A leucine in a loop of the target, a Tlde1 domain-containing protein from Pseudomonadota, lay at the heart of the binding site. A 94-residue minibinder surrounded it with side chains from two helices and the long loop between them.

Target sequence: MAWVYRQNTGELYHNGRLVTRGYSGKGQHKNNPASQSVRGLGPIPRGQYTIGSYTSSKGPMTIILEPSRANHMYGRDAFRIHGDSLRDPGNASEGCIILGPNVRRDIINSTDRELVVE

Starting binder: MLSKKQIEKLAKKIADEISLDIAEVLKMGIDGKDGKPFKLEDLNVDLVVEYFSDGFISEYAKTKDVKVSLKDQNKIKSKVRKRIINFKAFLKNQ

That leucine, Leu86, shared its target loop with Ser85, Arg87 and Pro89. The binder's first helix also lay against target Pro60 and Pro101, while its second reached the target strands bearing Glu11, Thr20 and Arg21.

All structures were computed rather than measured, and each outcome reflects how a structure prediction model scored the interface. Each variant was made from, and compared with, the best design so far, called the parent.

## Asp31 to Pro

Changing binder loop residue Asp31 to Pro made predicted affinity fall steeply. The aspartate had hydrogen-bonded to target Ser85 and the Leu86 backbone and formed a salt bridge with Arg87. The variant could not be placed reliably on the target. Proline cannot make those side-chain bonds, and its ring may also have distorted the loop.

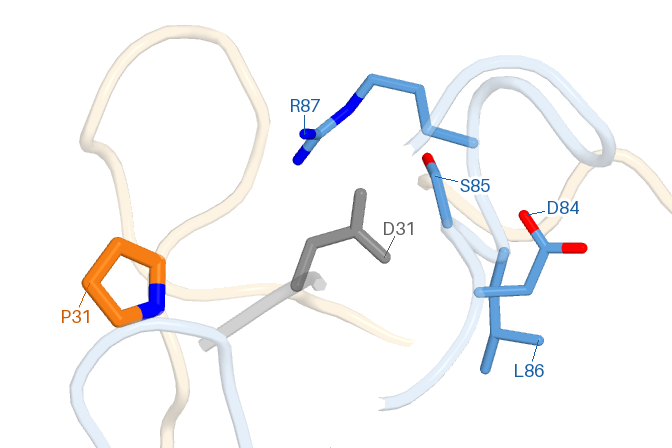
Asp31 to Pro, laid onto the parent's pose near target Ser85, Leu86 and Arg87, with the old side chain gray, the new one orange and target residues blue. The close-ups each come from a single predicted structure, whose polar contacts are dashed; a bond that most other predictions lack is treated as absent in the text.

## Glu17 to Ser

Glu17 to Ser, in the binder's first helix, left predicted binding about the same. Glutamate had packed against target Asn102 and hydrogen-bonded to it, whereas serine only grazed Pro101. That hydrogen bond seemed dispensable, as did the salt bridge from binder Asp31 to target Arg87, which also disappeared.

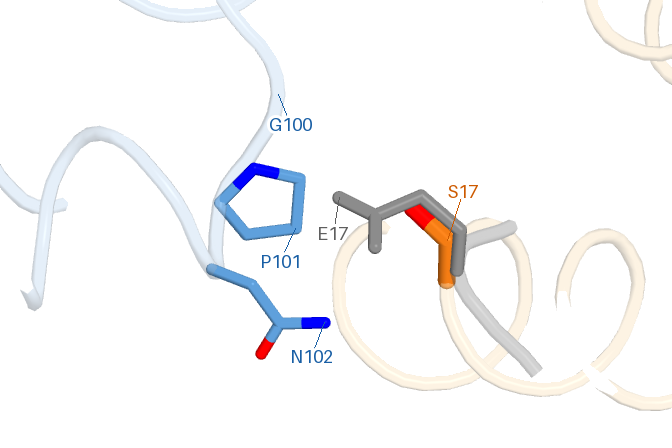
Glu17 to Ser beside target Pro101 and Asn102.

## Lys33 to Asn

In the binder loop, Lys33 to Asn was neither favored nor disfavored by the calculation. A salt bridge with target Asp88 gave way to a hydrogen bond with the Asn91 backbone, while packing against Ala92 persisted. One polar contact may have compensated for the other, and the starting design remained the parent.

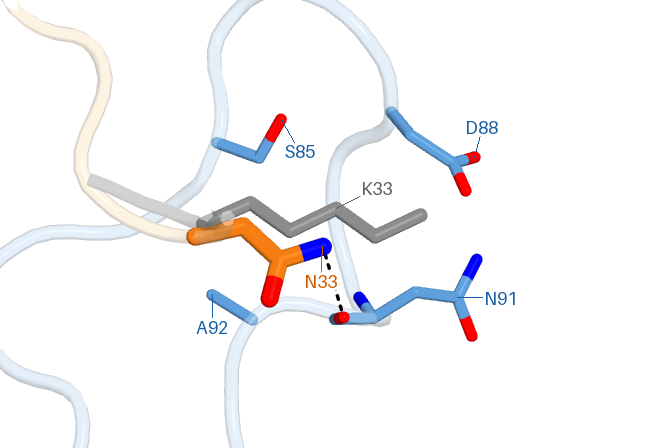
Lys33 to Asn with target Asp88, Asn91 and Ala92.

## Asp21 to Glu

With Asp21 changed to Glu in the first helix, the binder was predicted to bind more tightly. Aspartate had rested only against target Pro101. Glutamate kept that contact, reached Leu86 and formed a salt bridge with target Arg104. Since the charge was unchanged, the benefit probably came from the reach of one extra methylene group. This variant became the parent.

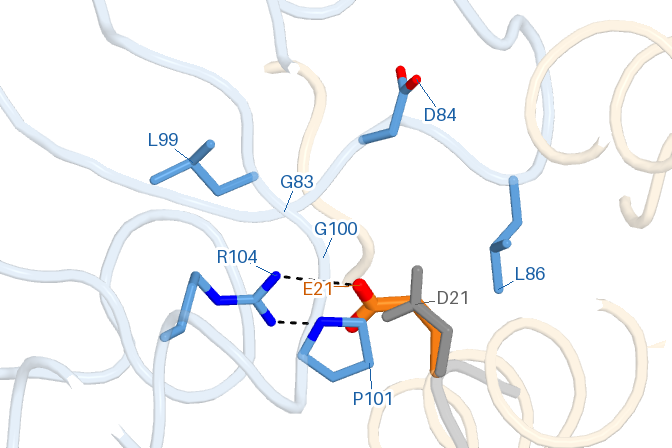
Asp21 to Glu among target Leu86, Pro101 and Arg104.

## Lys62 to His

Lys62 to His, in the binder's second helix, came out level with the parent by the score. Lysine had lain against target Glu11 and Leu18, pairing its charge with the glutamate. Histidine kept only the Leu18 contact, suggesting that the salt bridge contributed little. The edit was not retained.

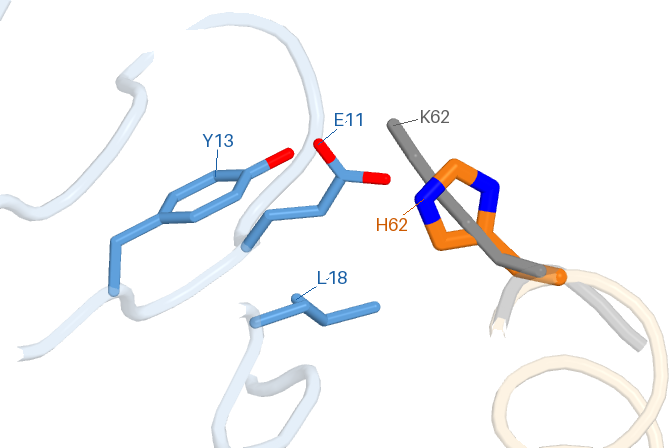
Lys62 to His near target Glu11, Tyr13 and Leu18.

## Gly32 to Asp

Changing Gly32 to Asp in the binder loop scarcely moved predicted affinity. Glycine had brushed target residues including Gly83 and Asp84, and aspartate found no lasting partner. Neighboring binder Asp31 lost its hydrogen bond to target Ser85 at no evident cost. The parent kept its glycine.

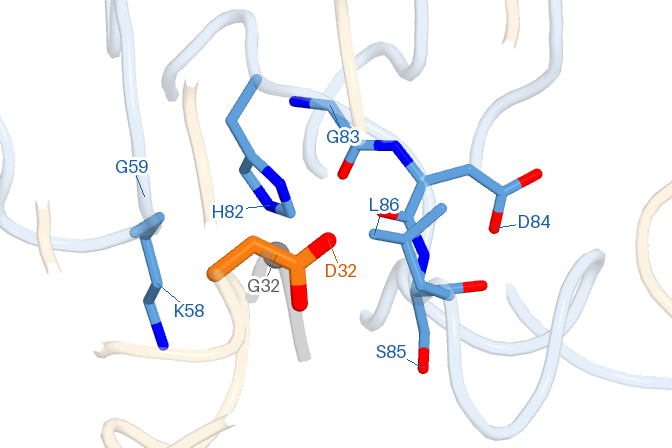
Gly32 to Asp near target Lys58, Gly83 and Asp84.

## Glu59 to Val

When Glu59 in the binder's second helix was changed to Val, predicted affinity rose sharply. Glutamate had packed against target Thr20 and hydrogen-bonded to its side chain and backbone. Valine instead nestled against Leu18, Thr20 and Arg21, and binder Ser58 gained packing against that arginine.

A carboxylate is costly to strip of water, whereas a compact nonpolar group can cover leucine and the carbon-rich parts of threonine and arginine. That difference plausibly outweighed the lost hydrogen bonds. Val59 was carried forward with Glu21.

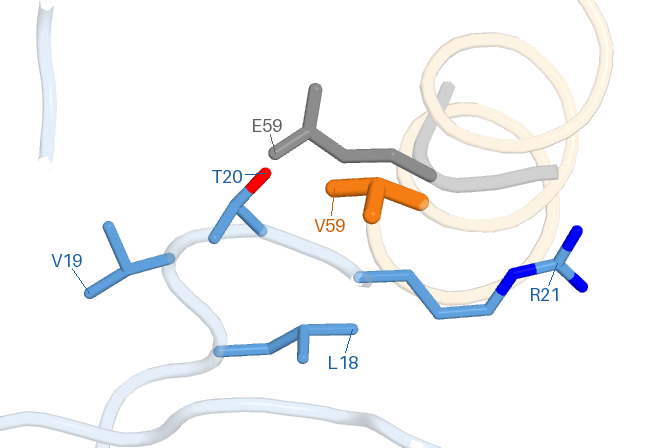
Glu59 to Val against target Leu18, Thr20 and Arg21.

## Edits at 28, 31, 33 and 47

A variant combining Met28 to Ser, Asp31 to Glu, Lys33 to Tyr and Leu47 to Gly was predicted to bind about as well as the parent. In the binder's helices, Ser28 gave up most of methionine's packing around target Pro60, and Gly47 nearly lost touch with target Pro89. In its loop, Glu31 kept the salt bridge to target Arg87 and added hydrogen bonds to Ser85 and the Leu86 backbone, while Tyr33 rested on target Ala92. Gains may have offset losses, and none of the edits was kept.

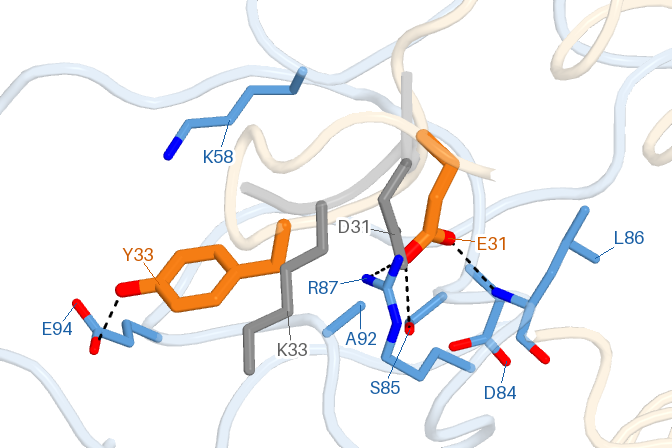
Asp31 to Glu and Lys33 to Tyr with target Ser85, Leu86, Arg87 and Ala92.

## Tyr51 to Met

Tyr51 to Met, in the binder's second helix, made no appreciable difference to the score. Both side chains covered target Pro89 and Gly90, so a flexible nonpolar chain apparently served as well as an aromatic ring. The parent was unchanged.

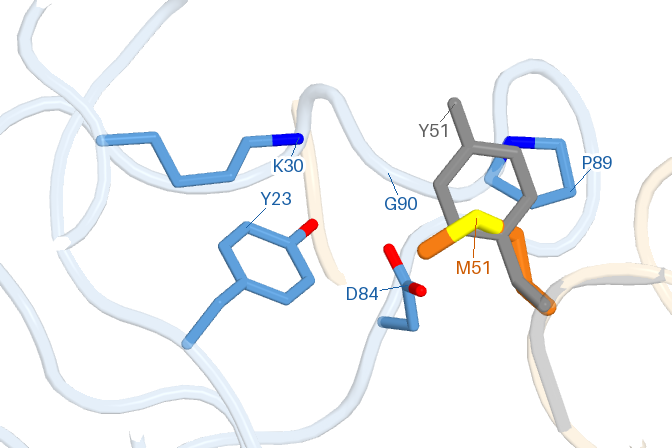
Tyr51 to Met beside target Tyr23, Pro89 and Gly90.

## Edits at 33, 36, 38 and 62

Together, Lys33 to Ile, Lys36 to Glu, Phe38 to Glu and Lys62 to Phe were strongly disfavored by the calculation. In the binder loop, Ile33 kept contact with target Ala92 but not Ser85, and position 36 stayed marginal. Glu38 gained hydrogen bonds to the target loop but put a charge where a phenyl ring had covered Leu86. Binder Glu21 and Ile22 also lost contact with that leucine, and Phe62 gave up lysine's bonds to target Glu11 and Tyr13. Poorer nonpolar enclosure of Leu86 was a plausible cause, although no edit was isolated.

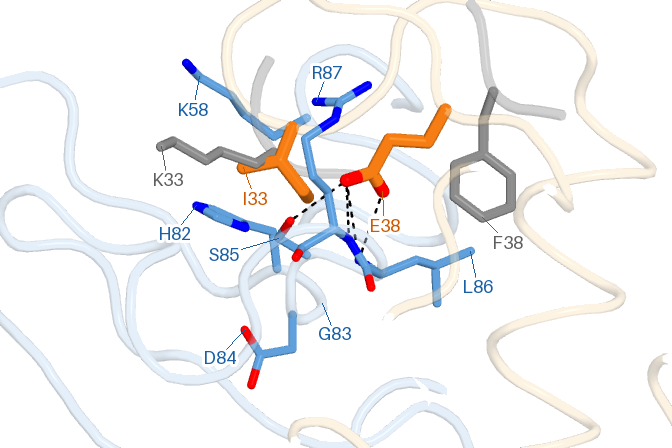
Lys33 to Ile and Phe38 to Glu near target Ser85, Leu86 and Arg87.

## Edits at 17, 21, 25 and 37

The variant bearing Glu17 to Asn, Glu21 to Phe, Val25 to Phe and Pro37 to Asp was predicted to bind far more weakly. Binder Asn17 still hydrogen-bonded to target Asn102, and Asp37 preserved a backbone bond to target Arg87. Both new rings on the first helix lay against target Leu86, but the salt bridge to Arg104 vanished, as did the backbone hydrogen bond between binder Asn44 and Leu86. The rings may have crowded the target loop, though the edits could not be judged separately.

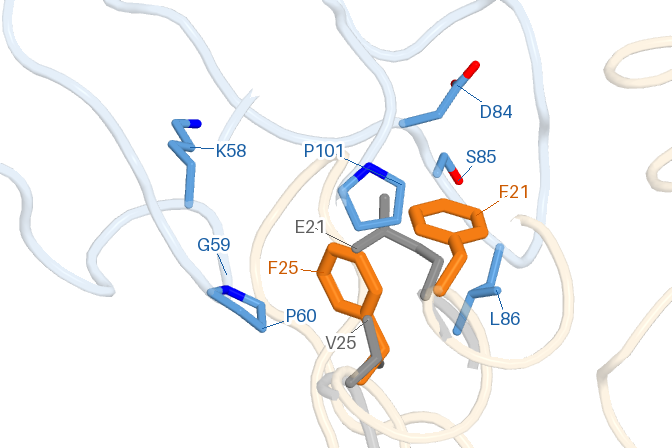
Glu21 to Phe and Val25 to Phe among target Pro60, Leu86 and Pro101.

## Lys33 to Tyr

On its own, Lys33 to Tyr left predicted affinity essentially where it was. Tyrosine removed a positive charge from near target Lys26, preserved packing against Ser85 and Ala92, and bonded through its backbone to target Lys58. These seemingly helpful contacts did not explain the flat result, and the binder kept its lysine.

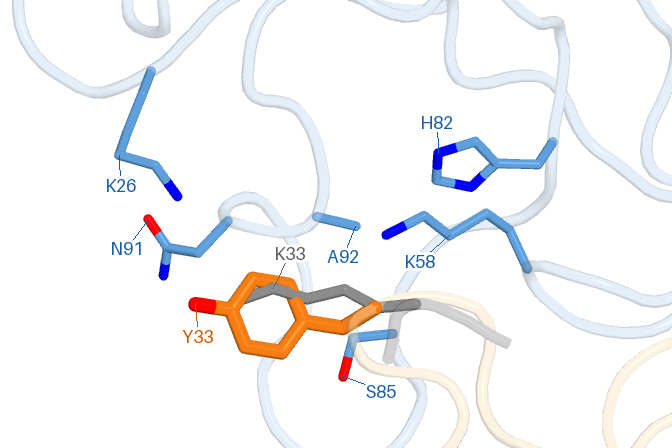
Lys33 to Tyr with target Lys26, Lys58, Ser85 and Ala92.

## Edits at 17, 20, 44 and 62

Glu17 to His, Leu20 to Gln, Asn44 to Phe and Lys62 to Arg gave a variant far inferior by the score. No dependable bound arrangement emerged, so its contacts were unknown. In the parent, Glu17 and Leu20 had covered target Pro101, Asn44 had paired backbones with target Leu86, and Lys62 had bonded to target Glu11 and Tyr13. Because positions 17 and 62 had tolerated other edits, polarity at 20 and bulk at 44 were the likelier causes, but neither was tested alone.

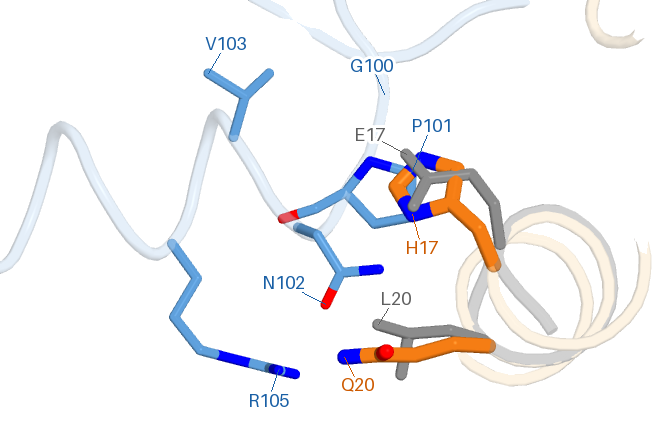
Glu17 to His and Leu20 to Gln, laid onto the parent's pose near target Pro101, Asn102 and Arg105.

## Glu17 to Asn

The single edit Glu17 to Asn was predicted to bind neither better nor worse than the parent, and was set aside. The shorter side chain still touched target Asn102 but lost the hydrogen bond to it and the packing against Pro101. As with serine, these first-helix contacts appeared to matter little.

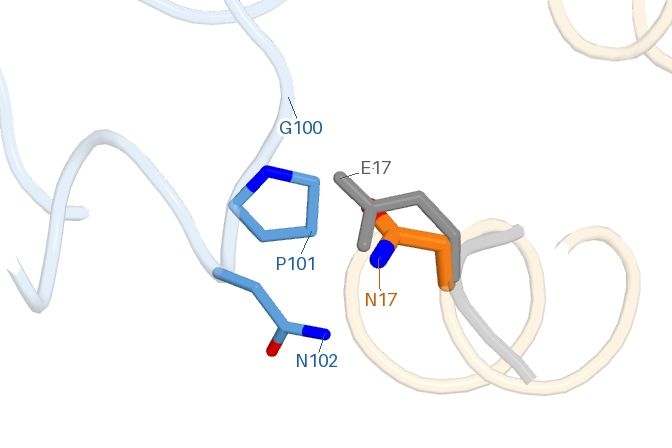
Glu17 to Asn beside target Pro101 and Asn102.

## Edits at 17, 28, 31 and 32

With Glu17 to Asp, Met28 to Ser, Asp31 to Glu and Gly32 to Ser, predicted affinity held steady. Binder Asp17 hydrogen-bonded to target Asn102, Glu31 to target Ser85 and Leu86, and Ser32 to the target backbone from Gly83 to Ser85. Binder Ser28 again shed most of the packing around target Pro60. The added bonds may have balanced that loss, or merely replaced bonds to water. The parent stood.

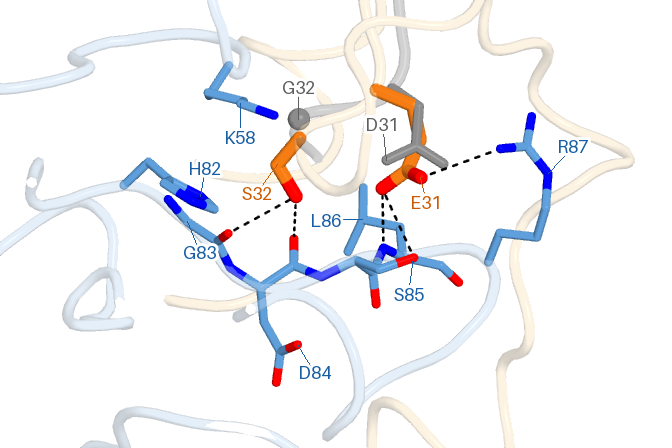
Asp31 to Glu and Gly32 to Ser along target Gly83 through Arg87.

## Edits at 24, 32, 47 and 51

The combination of Glu24 to Leu, Gly32 to Pro, Leu47 to Gly and Tyr51 to Met was favored by the calculation and became the parent. On the binder's first helix, Leu24 offered target Pro60 a nonpolar partner in place of a charged one. In its loop, Pro32 settled against target Gly83 and Asp84. On its second helix, Gly47 largely released target Pro89, while Met51 covered target Tyr23 as well as Pro89 and Gly90.

Binder Asn44 gained packing and a hydrogen bond with target Arg87, which lost its salt bridge to binder Asp31. Better nonpolar matching or a stiffer loop could explain the gain, but no single edit could be credited.

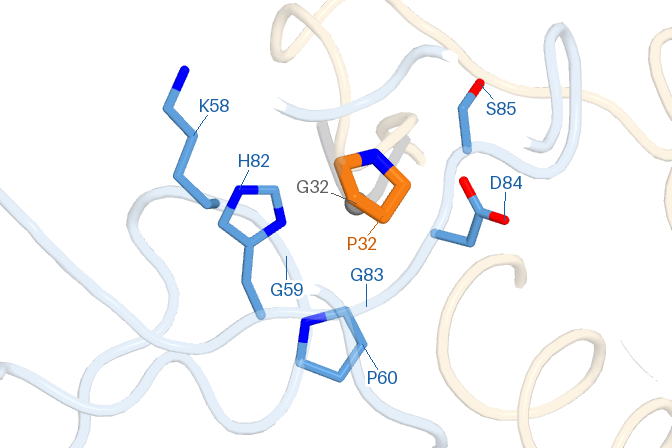
Gly32 to Pro beside target His82, Gly83 and Asp84.

## The resulting design

That variant was the best overall and was predicted to bind far better than the start, with a confidently modelled interface. It carried Glu21, Leu24, Pro32, Gly47, Met51 and Val59.

Final binder: MLSKKQIEKLAKKIADEISLEIALVLKMGIDPKDGKPFKLEDLNVDGVVEMFSDGFISVYAKTKDVKVSLKDQNKIKSKVRKRIINFKAFLKNQ

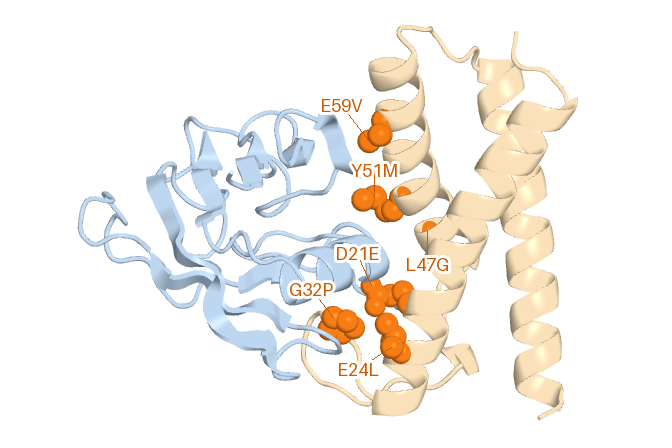
The whole final complex, with the target pale blue, the binder pale orange and side chains that differ from the start as orange spheres.

The predictions favored a binder that enclosed target Leu86 with nonpolar side chains at 22, 25, 38 and 48, and covered target Pro101, Pro60 and Pro89 with others at 20, 24 and 51. Binder Asp31, Asp42 and the Asn44 backbone secured the target's Leu86 loop through polar bonds. The clearest individual preferences were for an acid at 21 long enough to reach target Arg104, and a compact hydrophobic residue at 59 against target Leu18, Thr20 and Arg21. Binder positions 17, 33 and 62 tolerated substitution, and extra hydrogen bonds alone promised no gain.

The calculation disfavored proline at 31, although the best design carried one at 32. Less certainly, since the evidence came from combined edits, it argued against bulky rings at 21, 25 and 44, a charge at 38 and a polar side chain at 20.